# Mutating a minibinder against a helix-turn-helix protein

The starting design is an 85-residue minibinder that lays its third helix across a helix-turn-helix protein from Paenibacillaceae.

Starting design: MNEKVFNKLFEELDKAIEGDEKTIEVELTKEELEELLKNPYLFLNYAKLVLKEDKGLEDYDIKSKMKKIGDKKVEIKFTFTKISQ

Target, possibly one domain of a larger protein: MKSWSEKKKELKSIDPKRMNELEAVAQLVNAIHQRRVELGWTQKELAVKVGLHQESIARIENGGSIPRLDTVFKLALALGMKLSLHGMEEAASASVG

Here is the predicted structure of the unmutated complex.
């Protein structure tokens, strides 16, 4: 029987850096989802606006797939959002939609 | 993001499951539970992404539900459906 530590080493691909990346993706997808709901749009309506199938929006919002950057940009534009990058110590400006 | 809450939940989630569903229960402090419930969607999406990445479950549709049980416990149910063709 393997210890917990040994079992964790057998799990592929998960490391602290990769987990931070996945958390960032989840935050981005959550923001997209919340904005869509704020606007009162269905997943189908958003999908039509960006030229995707509804199932693609559902997978993205539910963590079923990691969206490509161009897909993120299209979603943000359709939702009236801006993509911004900020330094961790200088994130004083607010994003404008 | 509160790493302590995610670490507690990932320890249970990291356990392998065979079959079509996994249910975990986690005991949280009151403060941890309140933090989790502020944005349960964020945690659920992060957990699904980690689960797919770590377990190679890209052939599965994964659905999740979270509910509070009592004052200090959260039940999370993941349902795995194999994507055919």
């Amino acid at each position: 029987m393997k210890s917990w530590s040994e079992k964790k080493k057998e799990l592929k691909s998960i490391d602290p850096k990769r987990m931070n990346e996945l958390e960032a993706v989840a935050q981005l997808v959550n923001a997209i989802h919340q904005r869509r709901v704020e606007l009162g749009w269905t997943q189908k309506e958003l999908a039509v606006k960006v030229g995707l199938h509804q199932e693609s929006i559902a997978r993205i919002e539910n963590g079923g797939s990691i969206p490509r950057l161009d897909t993120v940009f299209k979603l943000a534009l359709a939702l009236g959002m801006k993509l911004s990058l900020h330094g961790m110590e200088e994130a004083a400006s607010a994003s404008v939609g | 993001m509160n790493e302590k809450v995610f670490n507690k939940l990932f320890e249970e989630l990291d356990k392998a499951i065979e079959g079509d569903e996994k249910t975990i229960e986690v005991e949280l402090t009151k403060e941890e539970l309140e933090e989790l419930l502020k944005n349960p969607y964020l945690f659920l999406n992060y957990a699904k992404l980690v689960l797919k990445e770590d377990k190679g479950l890209e052939d599965y549709d994964i659905k999740s539900k979270m509910k509070k049980i009592g004052d200090k416990k959260v039940e999370i149910k993941f349902t795995f459906t194999k994507i055919s063709q």

All structures and binding effects here are computed, not measured, and may be mistaken.

On helix 3, binder Leu42, Tyr46, Leu49 and Val50 cover a target helix around Leu22 and Ala26, while binder Tyr41 meets target His33. Binder Asn45, Lys48 and Lys52 hydrogen-bond to the target backbone between Glu61 and Gly64, and binder Glu53 forms a salt bridge with target Arg18. From helix 1, binder Phe10 and Asp14 reach target Met19 and Trp4, respectively.

Each mutant is made from, and compared with, the incumbent: the best design so far.

## L49V and E53D

What would you expect if the binder carried L49V and E53D?

Result: Expect weaker binding, so the starting design stays. Leu49 sits among target Leu22, Val25, Ala26 and Ile66, and Glu53 pairs with target Arg18. Both replacements keep the chemistry but shorten the side chain, so they may fall short of these partners. The mutant has no reliable pose to confirm this.

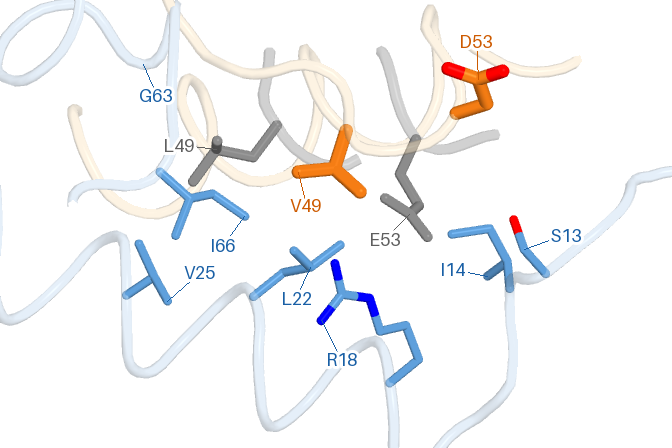
L49V and E53D overlaid on the earlier pose, with old side chains gray, new ones orange and target residues, including Arg18, Leu22 and Ile66, blue. Only one of the repeated predictions is pictured each time, with dashes for its possible hydrogen bonds; the discussion ignores those that don't recur across predictions.

## F6A, Y46F and K55T

Is the mutant with F6A, Y46F and K55T predicted to bind worse than the incumbent?

Result: Yes, it is worse. Tyr46 lies against target Leu22, Glu23 and Ala26 and hydrogen-bonds to the backbone of target Met19. Phenylalanine keeps the ring but lacks the hydroxyl, a plausible cost. Phe6 and Lys55 make little contact, but their mutations may contribute, and the new placement is uncertain.

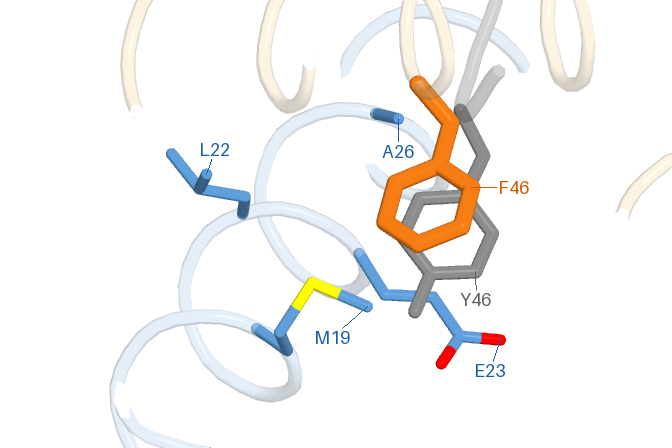
Y46F beside target Met19, Leu22, Glu23 and Ala26.

## D61N and K72N

Is the predicted effect of D61N and K72N on affinity positive, negative or null?

Result: Negative. Each mutation removes a charge, from strand 2 and a loop respectively. Neither original residue holds a steady contact with the target and the mutant cannot be placed reliably, so the contacts leave this loss unexplained.

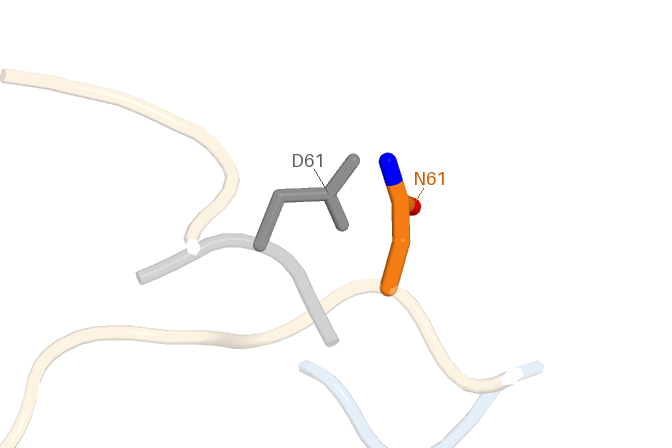
D61N overlaid on the earlier pose, with no target residue close enough to draw.

## K55F and I83W

Do K55F and I83W disrupt association with the target?

Result: Yes, association is predicted to weaken. Lys55 on helix 3 only grazes target Leu11, and Ile83, in a loop, has no steady partner. The large aromatic rings may have no pocket to fill, though the mutant's pose is too uncertain to tell.

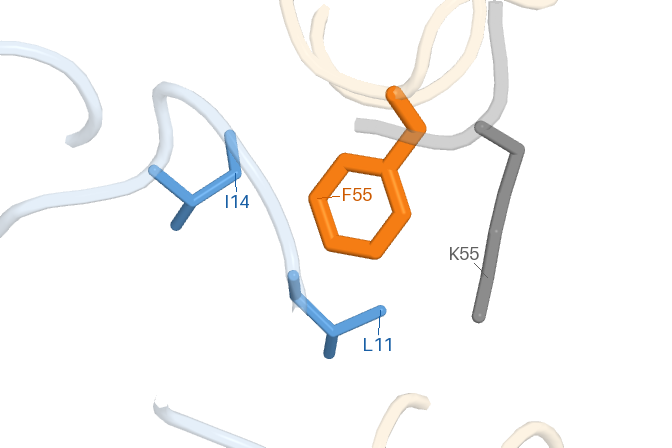
K55F overlaid on the earlier pose near target Leu11 and Ile14.

## N39T, L42N and E53Q

Do N39T, L42N and E53Q compromise recognition of the target?

Result: Yes, predicted recognition suffers severely. Leu42 rests on target Ala26, Gln27 and Asn30, and asparagine offers them less nonpolar surface. Glutamine at 53 lacks the charge for a salt bridge with target Arg18, while loop residue Asn39 has only marginal contacts to lose. Lost packing and charge pairing are likely causes, but no dependable pose emerges.

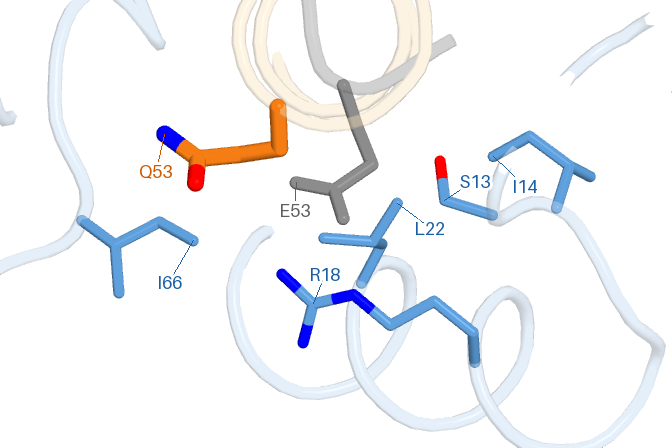
E53Q overlaid on the earlier pose near target Ile14, Arg18 and Leu22.

## F10D, D14L and L49V

What would you expect from combining F10D, D14L and L49V?

Result: Expect much weaker binding. F10D puts a charge where a ring meets target Met19, D14L changes the neighbor of target Trp4, and L49V again shortens a central hydrophobic residue. Valine at 49 now appears in two losses, but never alone and never with a trustworthy pose.

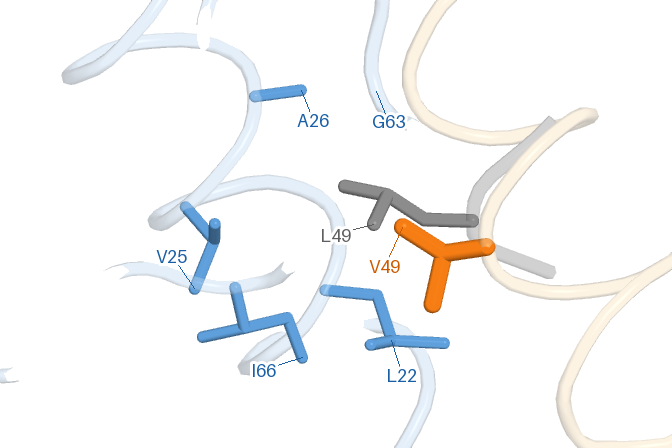
L49V overlaid on the earlier pose near target Leu22, Val25, Ala26 and Ile66.

## Y46H and K55N

Is the mutant with Y46H and K55N a worse predicted binder than the incumbent?

Result: Yes, far worse. Histidine is smaller and more polar than tyrosine, so it may neither cover target Leu22 and Ala26 nor reach the target's Met19 backbone. Lys55 is peripheral, making position 46 the likelier cause, although the new contacts are unresolved.

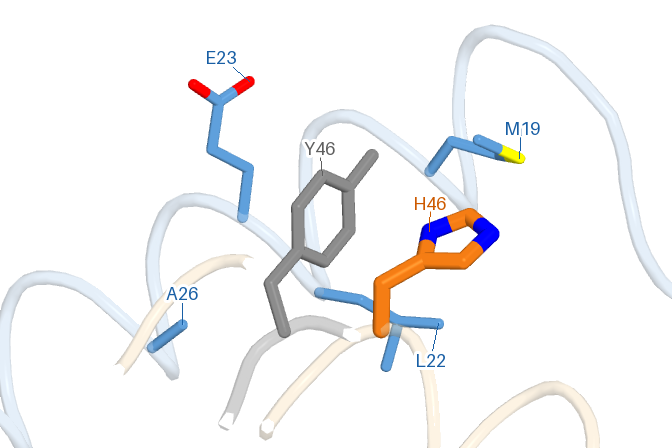
Y46H overlaid on the earlier pose near target Met19, Leu22 and Ala26.

## Y41L, L42A and N45F

Is the combined effect of Y41L, L42A and N45F on affinity positive, negative or null?

Result: Negative, as modelled. Y41L removes the ring against target His33, L42A trims the side chain over target Ala26 and Gln27, and a phenylalanine side chain cannot reproduce Asn45's hydrogen bond to the target's Glu61 backbone. With no settled pose, any of these could be responsible.

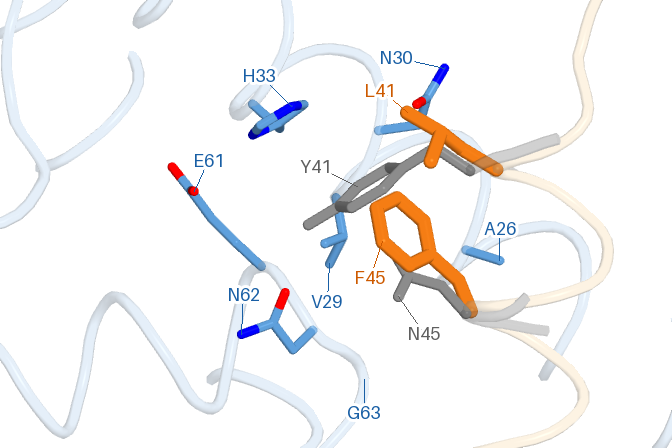
N45F and Y41L overlaid on the earlier pose near target His33, Glu61 and Asn62.

## E3L, N7A and E11Q

Do E3L, N7A and E11Q disrupt the binder's association with the target?

Result: No, predicted association improves, and this mutant becomes the incumbent. None of the original helix 1 residues has a steady target contact. Now Leu3 and Ala7 lie against target Trp4, and Gln11 brushes target Lys7. Nonpolar side chains plausibly suit the broad tryptophan ring, though no single mutation can be credited. On helix 3, binder Tyr41 also gains contact with target Asn62, and binder Asn45 a hydrogen bond to the target's Gly64 backbone.

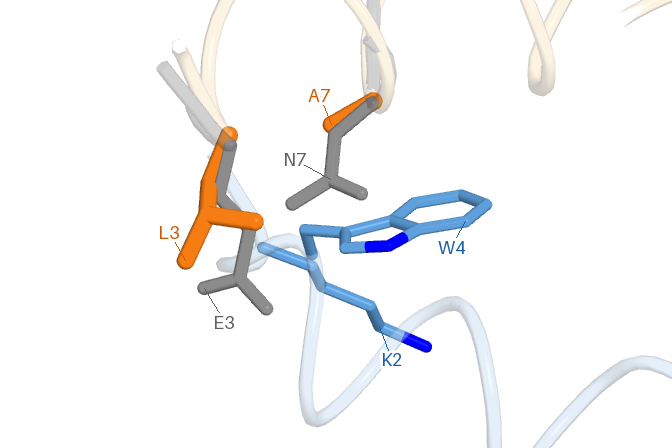
E3L and N7A near target Lys2 and Trp4, with the old binder overlaid on the new pose.

## F6L and D14E

Is recognition compromised by F6L and D14E?

Result: Yes, the predicted loss is large. In the incumbent, Phe6 skims target Trp4, and Asp14 skims target Lys7 and Leu11. Both helix 1 mutations are conservative, yet the mutant has no reliable placement. These faint contacts do not explain the drop.

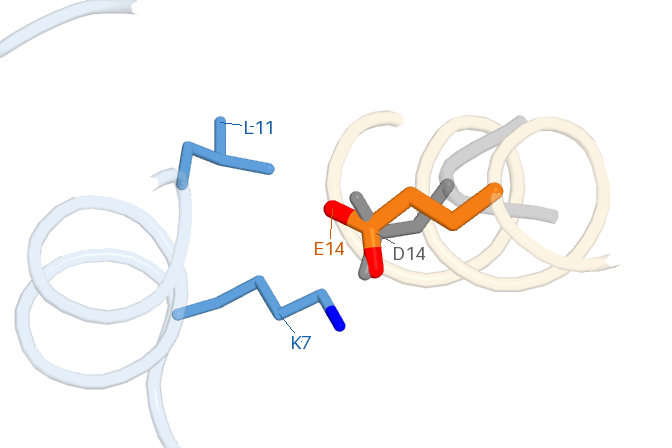
D14E overlaid on the earlier pose near target Lys7 and Leu11.

## L3M and N45R

What would you expect if L3M and N45R were applied?

Result: Expect far weaker binding. The incumbent's Asn45 hydrogen-bonds to the backbone of target Ile60, Glu61, Gly63 and Gly64, and arginine is probably too long to copy that compact amide. Methionine keeps position 3 nonpolar and seems the milder change, though the mutant's pose is undetermined.

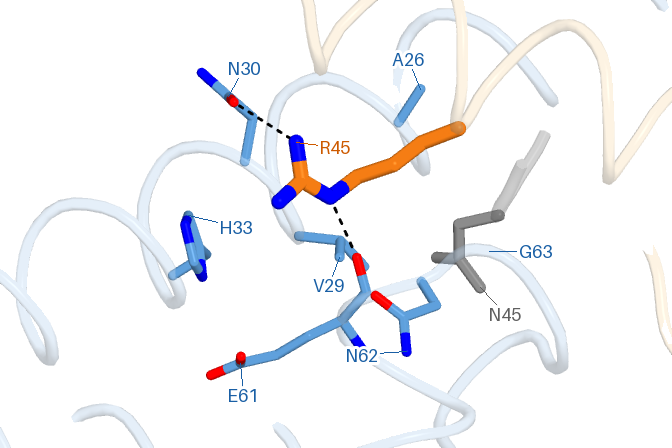
N45R near target His33, Glu61, Asn62 and Gly63.

## A7R and L49F

Is the mutant with A7R and L49F expected to bind worse than the incumbent?

Result: Yes, it is worse. Arg7 gives up alanine's contact with target Trp4. Phe49 occupies much the same patch as leucine, but the binder shifts, and its Asn45 and Lys52 lose some hydrogen bonds to the target backbone. The bulkier ring may force that shift. Binder Ile17 and Leu57 now reach target Trp4, evidently without making up the loss.

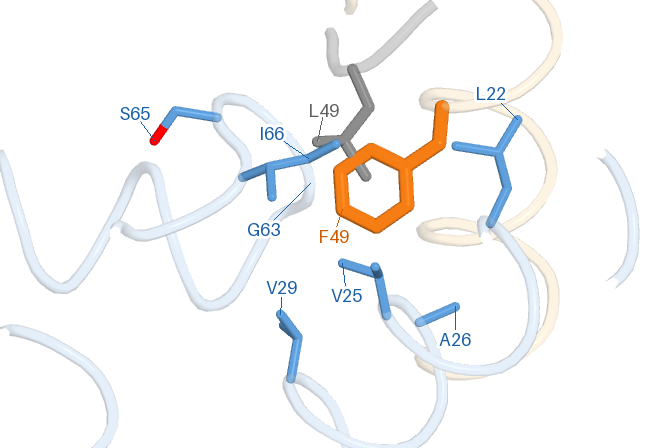
L49F among target Leu22, Val25, Ala26 and Ile66.

## L3E and D14E

Is the computed effect of L3E and D14E on affinity positive, negative or null?

Result: Positive, and both mutations are carried forward. Position 3 returns to glutamate and loses its contact with target Trp4, while Glu14 has no steady partner. Binder Lys48 gains a hydrogen bond to target Asn62, which may help, but the mutated residues' own contacts do not explain the gain. Leu3 is evidently dispensable.

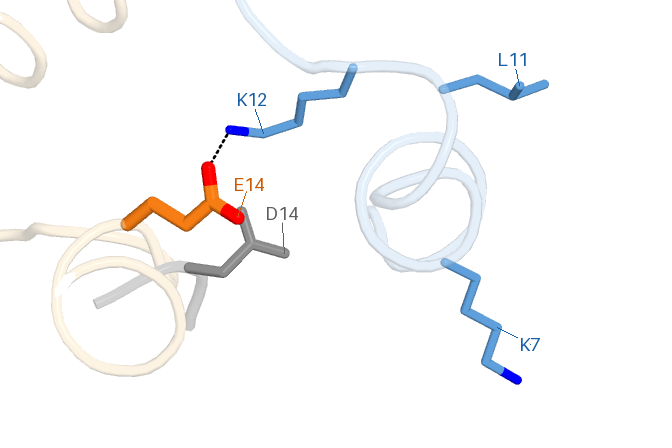
D14E near target Lys7, Leu11 and Lys12.

## F6L and F43Y

Do F6L and F43Y disrupt association?

Result: No, association is predicted to strengthen, giving a new incumbent. Phe6 only brushes target Met19, whereas Leu6 settles against target Trp4, joined by binder Phe10. Binder Val50 also reaches target Ile14. This added packing may outweigh binder Glu14 approaching the like-charged target Glu10. Position 43 has no steady target contact before or after, so any effect there is probably indirect.

F6L and D14E, earlier a losing pair, are now both present. That mutant has Leu3 and Phe43 where this one has Glu3 and Tyr43, so the surrounding sequence matters.

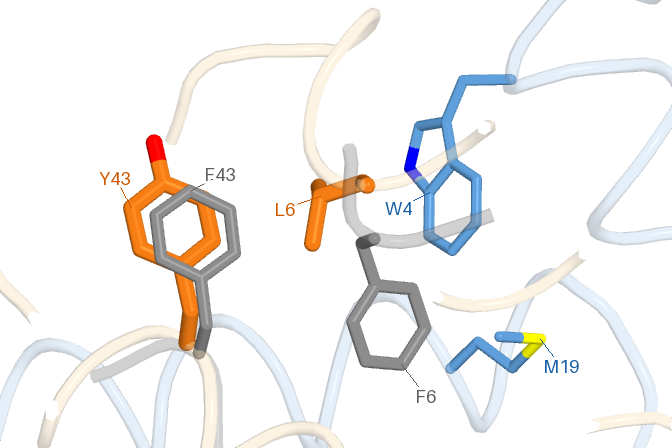
F6L and F43Y with target Trp4 and Met19.

## Y41H and N45K

Do Y41H and N45K compromise recognition of the target?

Result: Yes, modelled recognition falls sharply. Tyr41 touches target His33, Glu61 and Asn62, but His41 merely grazes target Asn30. Lys45 gains a hydrogen bond to target His33, yet of asparagine's bonds to the target backbone it keeps only that to Glu61. Binder Lys48 loses contacts too. The new interactions seem a poor trade for a close fit to the target loop.

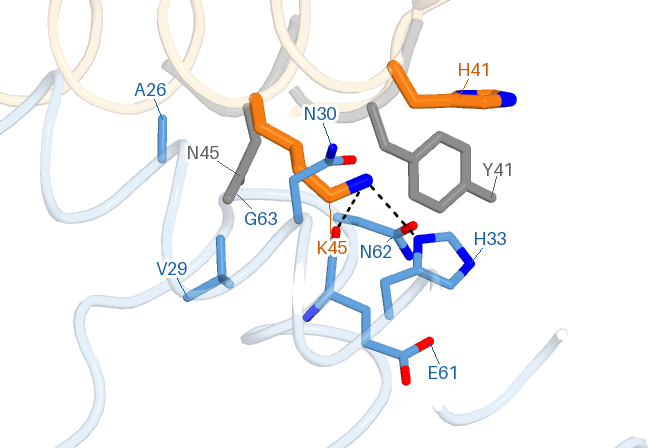
N45K and Y41H near target Asn30, His33, Glu61 and Asn62.

## L6F, N45Y and D61N

What would you expect of L6F, N45Y and D61N together?

Result: Expect much weaker binding. The pose shifts, and Tyr45 lies on the hydrophobic patch around target Leu22 and Val25, without asparagine's backbone hydrogen bonds. Asn61 loses the salt bridge that Asp61 makes with target Arg59 in the incumbent. Phe6 still meets target Trp4, so the lost polar interactions are the likelier explanation.

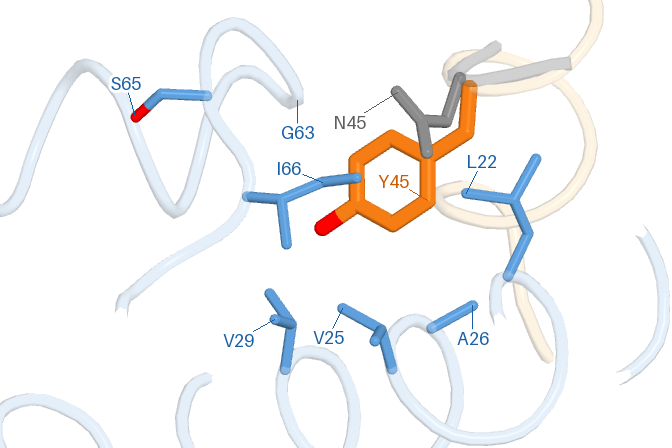
N45Y near target Leu22, Val25 and Ile66, with the old binder overlaid on the new pose.

## L42K and L49Y

Is the mutant with L42K and L49Y predicted to bind worse than the incumbent?

Result: Yes, by a wide margin. Lys42 keeps target Gln27 and Asn30 but loses the nonpolar Ala26. Tyr49 stays on leucine's patch, while binder Tyr41 and Asn45 lose contacts along target Ile60 to Asn62. As with L49F, a ring at 49 may unsettle the neighboring interactions, though neither mutant isolates it.

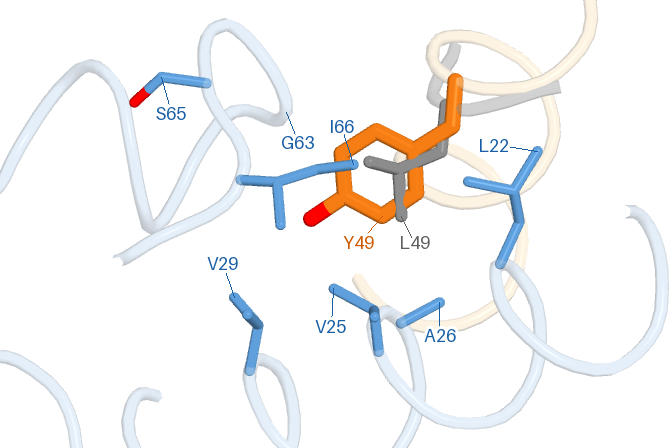
L49Y among target Leu22, Val25, Ala26 and Ile66.

## E3I and Y41R

Is the predicted effect of E3I and Y41R on affinity positive, negative or null?

Result: Strongly negative. Ile3 touches target Trp4, as Glu3 does in this incumbent. Arg41 hydrogen-bonds to target His33, Asn62 and the Glu61 backbone, but binder Asn45 loses its bonds to target Ile60 and Gly64. New hydrogen bonds may be worth little when they displace an existing network.

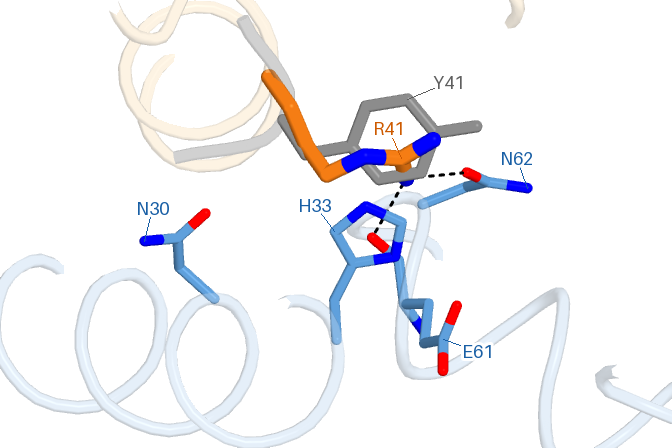
Y41R beside target Asn30, His33, Glu61 and Asn62.

## Y46L and I62M

Do Y46L and I62M disrupt association with the target?

Result: Yes, predicted association is greatly weakened. Leu46 still covers target Leu22, Glu23 and Ala26, but loses target Trp4 and the hydrogen bond to the target's Met19 backbone. Binder Met62, on strand 2, gains a backbone-to-backbone bond with target Gly63, while binder Asn45 loses its bond to target Ile60. Every replacement tried at 46 lacks tyrosine's hydroxyl, suggesting that it matters.

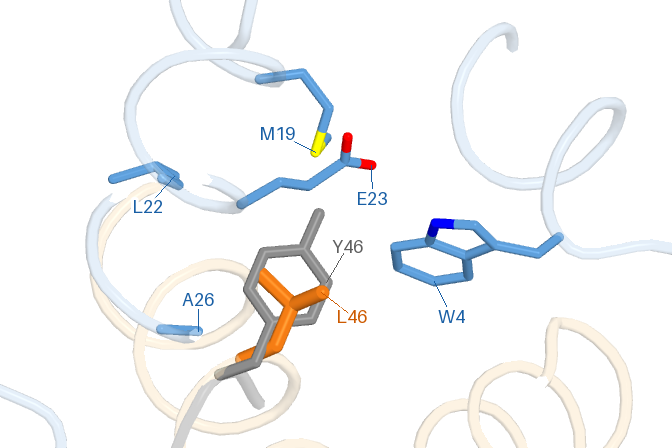
Y46L near target Trp4, Met19, Leu22 and Ala26.

## The overall best design

The best design is the incumbent formed by F6L and F43Y. It differs from the start by F6L, N7A, E11Q, D14E and F43Y, ranks far above it and has a confidently predicted interface.

Its sequence: MNEKVLAKLFQELEKAIEGDEKTIEVELTKEELEELLKNPYLYLNYAKLVLKEDKGLEDYDIKSKMKKIGDKKVEIKFTFTKISQ

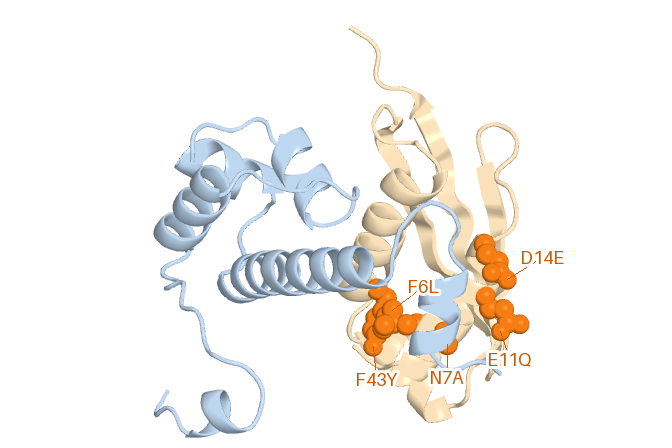
The whole final complex, with the target pale blue, the binder pale orange and side chains that differ from the start as orange spheres.

## What this target wants from a binder

Every mutant combines mutations, so preferences at single positions are inferred. The predictions favor keeping the contact face of helix 3. That means leucines at 42 and 49 for the target surface around Ala26, and tyrosine at 46 to combine packing with a bond to the target's Met19 backbone. It also means tyrosine at 41 against target His33, and a compact asparagine at 45 that, with binder Lys48 and Lys52, grips the target backbone from Ile60 to Gly64. Acidic residues at 53 and 61 complement target Arg18 and Arg59.

On helix 1, the predictions favor a nonpolar group of Leu6, Ala7 and Phe10 around target Trp4. Binder Glu14 pairs with target Lys7 in the final model, although it also lies near target Glu10.

They disfavor shorter or aromatic side chains at 49, long or bulky ones at 45, small or polar ones at 42, and the tested replacements for binder Tyr41, Tyr46, Glu53 and Asp61. They also argue against adding contacts at the expense of binder Asn45's hydrogen bonds to the target backbone.